# Designing a minibinder against peptidyl-tRNA hydrolase

The target, peptidyl-tRNA hydrolase: MTRESNPDKLYIAVRADIAPGLQTAQACHAAFQFYHEHPELTREWIRTSNFIVIVNVENEEQLITLATDARLGEGLAVSMVNEPDLGDEYTAIAIEAGETASALCASFPLCLRNAFTY

The starting binder, 74 residues long: MTRKELIRDYESVLAFLKELVKQSGDPELTEIYNQIKSDIKELKKAKSPDEFSIIANRILMKIIQFLLIYLVKQ

Structure prediction before any mutation:
Amino acid sequence: MTRESNPDKLYIAVRADIAPGLQTAQACHAAFQFYHEHPELTREWIRTSNFIVIVNVENEEQLITLATDARLGEGLAVSMVNEPDLGDEYTAIAIEAGETASALCASFPLCLRNAFTY
Amino acid sequence: MTRKELIRDYESVLAFLKELVKQSGDPELTEIYNQIKSDIKELKKAKSPDEFSIIANRILMKIIQFLLIYLVKQ
Repeated sequence: MTRESNPDKLYIAVRADIAPGLQTAQACHAAFQFYHEHPELTREWIRTSNFIVIVNVENEEQLITLATDARLGEGLAVSMVNEPDLGDEYTAIAIEAGETASALCASFPLCLRNAFTY
Repeated sequence: MTRKELIRDYESVLAFLKELVKQSGDPELTEIYNQIKSDIKELKKAKSPDEFSIIANRILMKIIQFLLIYLVKQ
């Protein structure tokens, strides 16, 4: 029996259209916001898996669509981070760990893929 | 942000995590700290932009993992 062979991952989605330093900071903020808003889910995830995946979405519109699909479409816990220096635009989200979150995020690239110059 | 700037930032974070490991004495946090330290060494040796980005993302994921575990255990 292999029920614990694939750990549930906490997914964080970050906008690719912001500076890479801000992307890393906002990924951290999304994780902390999720702990603040959903502390029992966070503790359960740490006890069972503690794996994280950080993906990029293209812009705010795609971020909000993903958050809406996760929260309203699938009933998942979602935490959203906005940035006052960007007119209170949303910059990152964290999504309750599970197979559903993995399925929702499967098509997005890993964060920072093309963020750095030499 | 350049590769050198990111490496510098990650090394600063690593120093901060080291202090948290000393404070907590927690073996789980110590193991993640050691993994991050090793990954930063690999990041410095990355041979392509793709390899650099894959390792950089892995380090960020582990930093967040460390911090969430630390906070939960407080």

The site combines target helices (including T24, A27, C28, F32, Y35, W45 and I46), strands (I12, I52 and I54) and a loop running from L110 to Y118. The binder lays its third helix across this surface, while its N-terminal end lies near target P20 and F116. All structures and outcomes here are computed, with effects on binding judged from models of the complex rather than measured. Each design is made from the best one so far, called the reference, and compared with it.

1. M1→S changes the binder's first residue, which rests against target P20, G21 and F116. In this variant, predicted recognition of the target is far better, and it becomes the reference. S1 has no steady partner, but binder T2 now reaches target P20 and binder R3 reaches target F116, while binder M61 leaves target V53. Removing the long methionine may let its neighbours settle against the target.

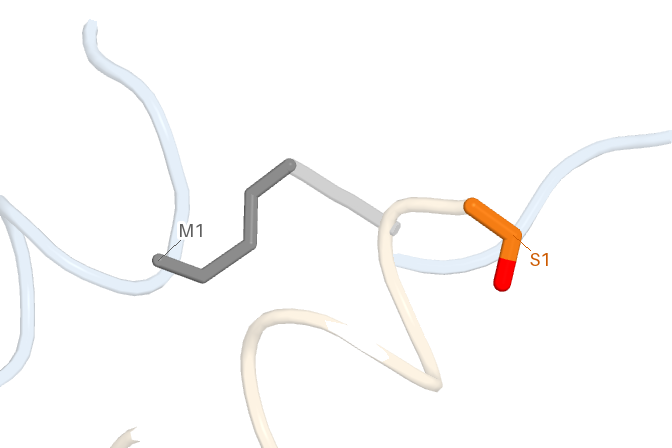
M1→S with the old binder laid onto the new pose; close-ups show the old side chain in gray, the new in orange and target residues in blue, though none is near enough here. Here and below, any dashes link polar atoms that lie close in one sampled model; the text goes by what most predictions agree on, which may be fewer bonds.

2. Q65→H replaces a third-helix glutamine that lies against target N50 and hydrogen-bonds to its backbone. The expectation from the model is that binding is essentially unchanged, so the reference stays. H65 also touches N50 and hydrogen-bonds to it, suggesting that one polar side chain can stand in for another here.

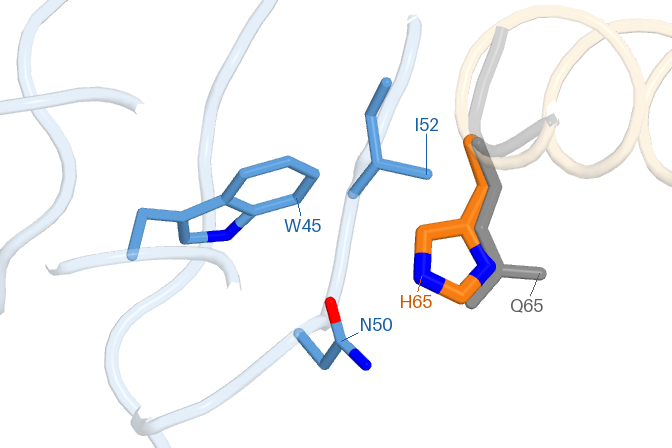
Q65→H beside target W45, N50 and I52.

3. L71→R alters a leucine near the end of the third helix that contacts target F32 and Y35. Against the reference, the variant is predicted to bind more weakly, and it is dropped. R71 retains only Y35, while binder L68 picks up F32. A long, charged side chain probably suits this aromatic patch poorly.

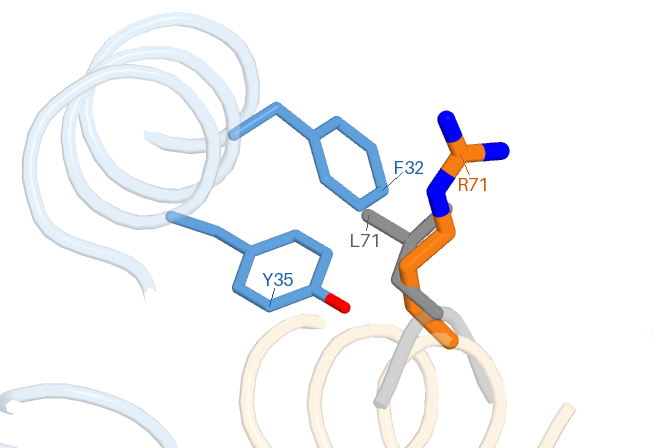
L71→R beside target F32 and Y35.

4. N57→I replaces a third-helix asparagine that hydrogen-bonds to the backbone of target C111. Modelled recognition is poorer, so N57 stays. The isoleucine touches target I54 and C111, and binder P49 meets target T117, but the hydrogen bond is gone. A hydrocarbon side chain cannot satisfy a polar backbone group, and the added packing apparently does not compensate.

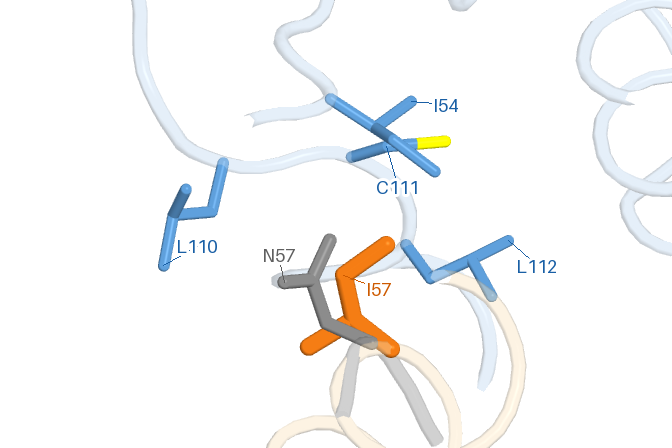
N57→I among target I54, L110, C111 and L112.

5. T2→S/Q65→R changes the N-terminal threonine touching target P20 and the glutamine bonded to the backbone of target N50. The prediction is that the pair leaves binding about where it is, and neither mutation is kept. S2 contacts target F116 instead, R65 lies against N50 without the hydrogen bond, and binder P49 gains target T117. Unless the mutations offset each other, that bond seems dispensable.

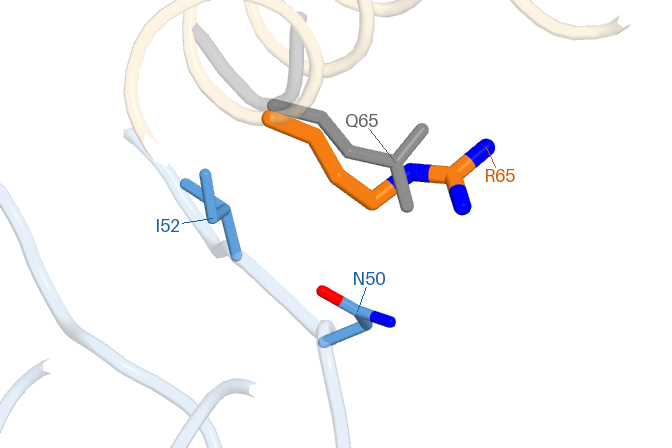
Q65→R beside target N50 and I52.

6. I64→M/I69→L changes two third-helix isoleucines: I64 sits among target I12, A27, C28 and I52, and I69 leans on target I46. Set against the reference, this variant is computed to bind far more weakly and is discarded. M64 keeps the old partners and adds target A31 and I54, L69 only grazes target I46 and N50, and binder Q65 gains target I52. Touching more residues need not mean fitting better. Methionine may crowd the pocket, or the loosened I46 contact may be costly; the pair cannot separate these explanations.

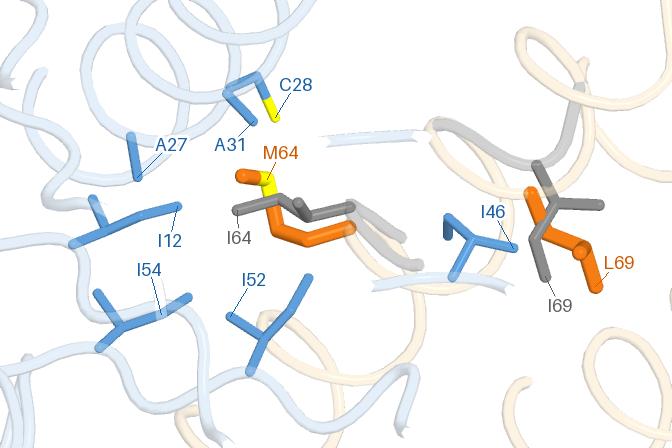
I64→M/I69→L with target I12, A27, C28, A31, I46, I52 and I54.

7. S53→G removes a third-helix side chain that touches target R113 and hydrogen-bonds to the backbone of L112 and R113. Predicted recognition improves, and this becomes the reference. G53 itself hardly meets the target. However, binder I54 now contacts R113, binder A56 contacts L112, and binder R3 hydrogen-bonds to the backbone of target F116. Glycine usually costs a helix some stability, but here it may let the target loop approach more closely.

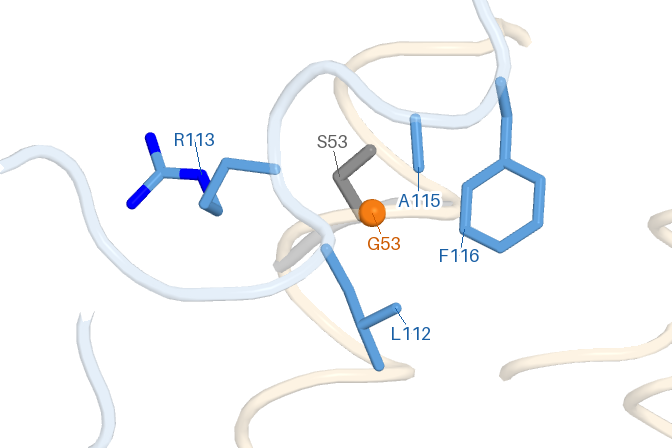
S53→G beside target L112, R113, A115 and F116.

8. V72→K replaces a valine near the binder's C-terminus that nestles among target Y35, R43 and I46. The mutation is expected to weaken binding and is not kept. K72 holds only I46. Binder I69 shifts from target I46 to N50, and hydrogen bonds disappear between binder Q65 and target N50 and between the binder's L71 backbone and target Y35. Lysine probably fills this niche less well, and its charge may be unwelcome near R43.

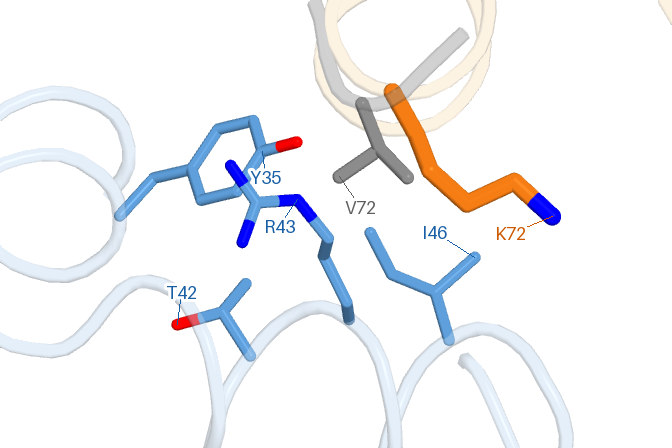
V72→K among target Y35, T42, R43 and I46.

9. L71→A shortens the leucine that touches target F32 and Y35 and whose backbone hydrogen-bonds to Y35. Variant and reference are predicted to bind about equally, so L71 remains. A71 still touches Y35 but loses F32 and the hydrogen bond. Arginine also loses F32 in design 3, so its penalty more likely comes from charge or bulk than from that missing contact.

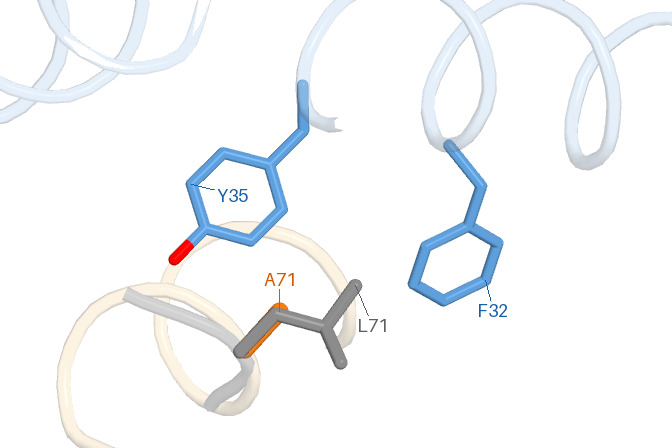
L71→A beside target F32 and Y35.

10. Y10→F removes the hydroxyl from a first-helix tyrosine that only brushes target T24 and L112. Recognition is intact in the model but no better, and the reference stands. F10 sits more firmly against T24. The hydroxyl appears to matter little in either direction.

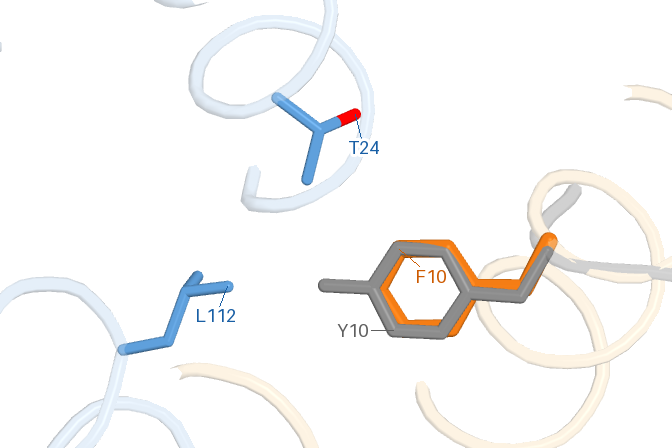
Y10→F near target T24 and L112.

11. P49→G/M61→Q changes a proline at the start of the third helix, touching target F116 and T117, and a mid-helix methionine touching target I54. The computed effect is stronger binding, and both mutations enter the reference. G49 only skims the target loop, Q61 keeps the I54 contact, and binder D50 forms a salt bridge with target R113. Glycine may give the start of the helix room to bring these charges together, though neither mutation is tested alone.

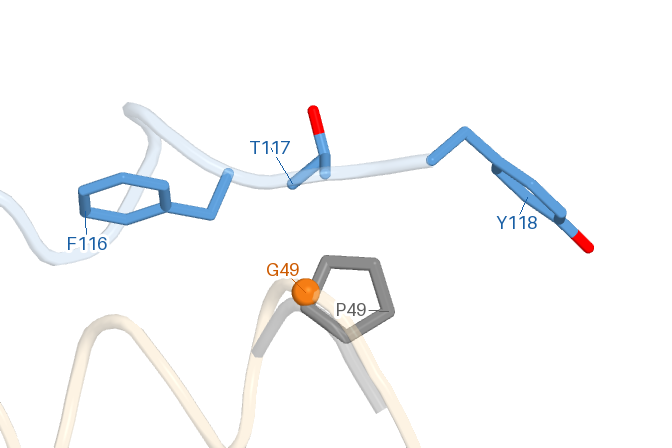
P49→G beside target F116, T117 and Y118.

12. R3→P/D50→E changes the first-helix arginine that touches target F116 and bonds to its backbone, along with the aspartate paired with target R113. Compared with the reference, the variant is predicted to bind more tightly, and it takes over. P3 gives up the hydrogen bond but contacts both F116 and target Y118, and E50 keeps the salt bridge. Binder F52 also reaches Y118, while binder S1 touches target P20 and bonds to the backbone of G21. Proline often suits a helix's first turn, and glutamate has a longer reach than aspartate; either or both could account for the gain.

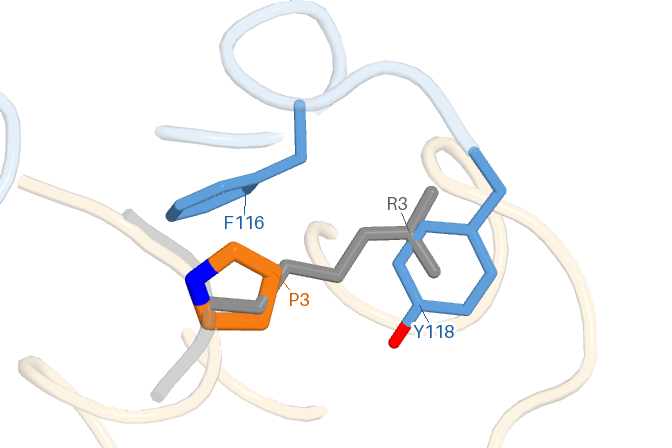
R3→P beside target F116 and Y118.

13. E28→T/L71→A changes a second-helix glutamate in glancing contact with target N50 and the leucine on target F32 and Y35. Predicted recognition is much the same, and neither mutation is carried forward. T28 has no lasting contact, A71 keeps Y35, and binder L68 takes up F32. As in design 9, the full leucine side chain seems unnecessary at position 71.

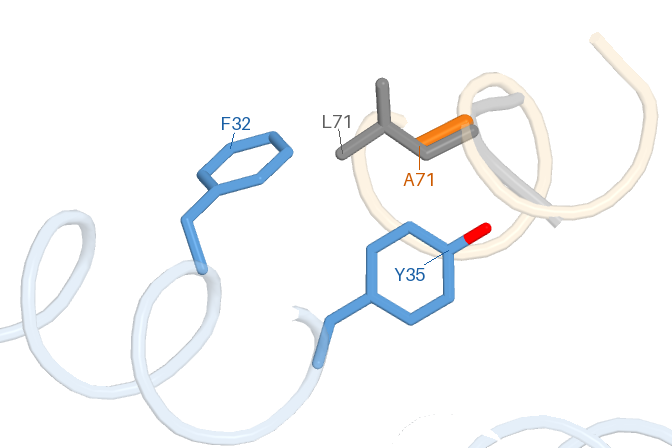
L71→A with target F32 and Y35.

14. L68→V shortens a third-helix leucine lying against target A31 and W45. The model suggests that binding is about unchanged, so the reference holds. V68 keeps W45 and trades A31 for target I46. Elsewhere, binder Q61 gains target I52 and binder V72 loses target R43. This hydrophobic patch seems able to accept either aliphatic shape.

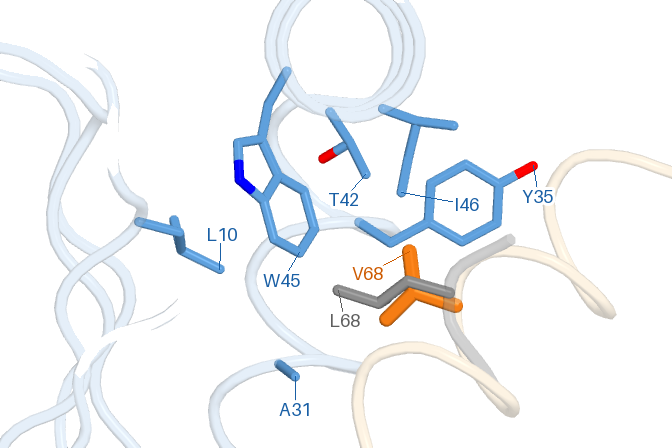
L68→V among target L10, A31, Y35, T42, W45 and I46.

15. A46→L/S48→P changes two residues in the loop before the binder's third helix, both in faint contact with target Y118. Side by side, variant and reference have similar predicted binding, and the pair is left behind. L46 finds no steady partner, P48 rests on Y118, and binder G49 makes a backbone-to-backbone hydrogen bond with target F116. Binder P3 and F52 both lose Y118, so the gains and losses may simply cancel.

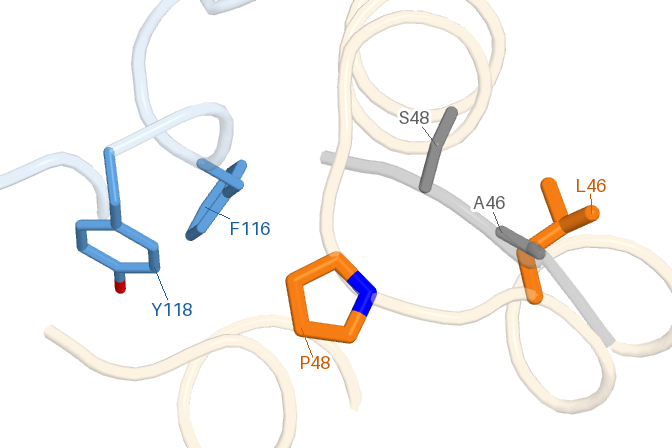
A46→L/S48→P near target F116 and Y118, with the old binder laid onto the new pose.

16. I54→M/I64→F changes binder I54, which touches target R113, and the isoleucine seated among target I12, A27, C28 and I52. Modelled recognition is far poorer, and the reference is retained. M54 still touches R113, while F64 exchanges target I52 for target I54. Binder N57 and Q61 gain packing, but binder S1, Y10 and L60 lose target P20, T24 and A27, respectively. The ring may be too large for the pocket and displace the binder. Design 6 points the same way, although position 64 is never changed alone.

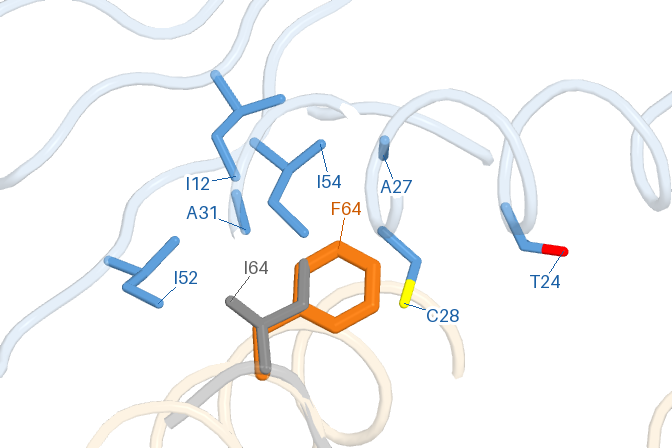
I64→F among target I12, T24, A27, C28, A31, I52 and I54.

17. K47→F/G49→V changes a loop lysine that grazes target Y118 and the glycine lying lightly along target R113, F116, T117 and Y118. The pair is expected to weaken binding and is set aside. F47 makes no stable contact, and V49 presses on F116 and T117. Binder A56 gains target L112, but the binder loses E50's salt bridge, S1's bond to target G21 and P3's contact with Y118. Like the original proline, valine may hold the helix away from the loop, though F47 could also contribute.

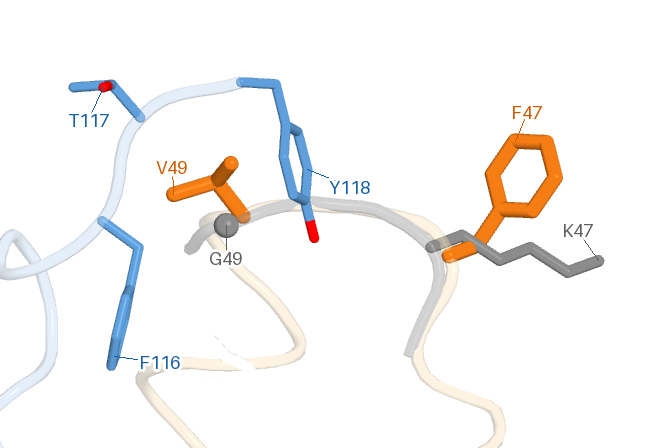
K47→F/G49→V near target F116, T117 and Y118.

18. F52→R/I69→V changes the third-helix phenylalanine against target F116 and Y118 and the isoleucine against target I46. Relative to the reference, the variant is predicted to bind more weakly, and it is not adopted. R52 keeps only F116, while V69 still reaches I46. Binder A56 gains target L112, but binder P3 loses Y118, and binder S1 and Q65 lose their bonds to the target backbone. Disruption of the aromatic cluster is a plausible cause, but the smaller residue at 69 cannot be excluded.

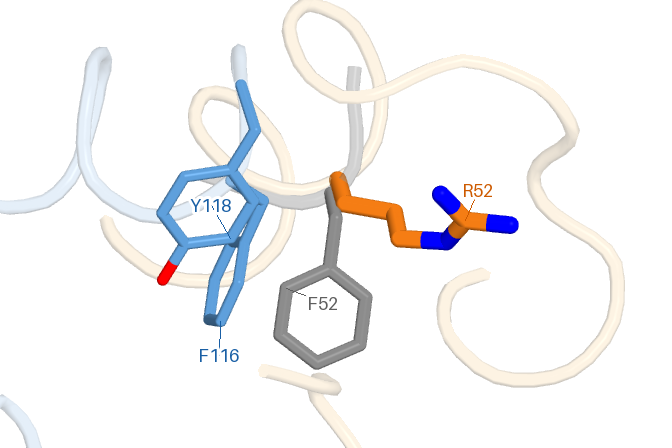
F52→R beside target F116 and Y118.

The best design overall is design 12, which carries M1→S/R3→P/P49→G/D50→E/S53→G/M61→Q. It is predicted to bind far better than the starting binder, and its interface is modelled with confidence.

Its sequence is: STPKELIRDYESVLAFLKELVKQSGDPELTEIYNQIKSDIKELKKAKSGEEFGIIANRILQKIIQFLLIYLVKQ

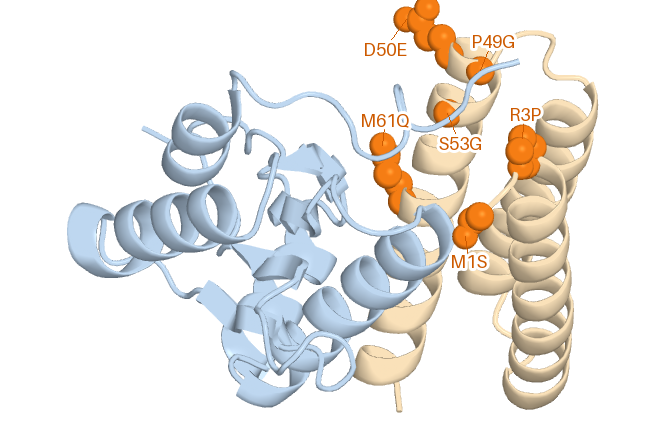
The whole final complex, with the target in pale blue, the binder in pale orange and the side chains that differ from the start as orange spheres.

Against this target, the predictions favor a largely hydrophobic face on the third helix. Binder L60 lies on target T24, A27 and I54, and binder I64 fills the pocket formed by target I12, A27, C28 and I52. Binder L67, L68, I69 and V72 cover the surface around target F32, Y35, W45 and I46. Within this face, asparagine is preferred to isoleucine at 57, probably because it bonds to the target backbone. There is some freedom elsewhere: position 65 accepts histidine, 68 valine, 71 alanine and 10 phenylalanine.

Near the target's C-terminal loop, the predictions favor small binder residues: serine at 1, glycine at 53 and probably glycine at 49. The favored arrangement also has an acidic residue at 50 facing target R113, and binder P3 and F52 against target F116 and Y118, although the evidence for these comes from paired mutations. The models argue against lysine at 72 and arginine at 71 and, less directly, against arginine at 52, added bulk at 49, and methionine or phenylalanine at 64.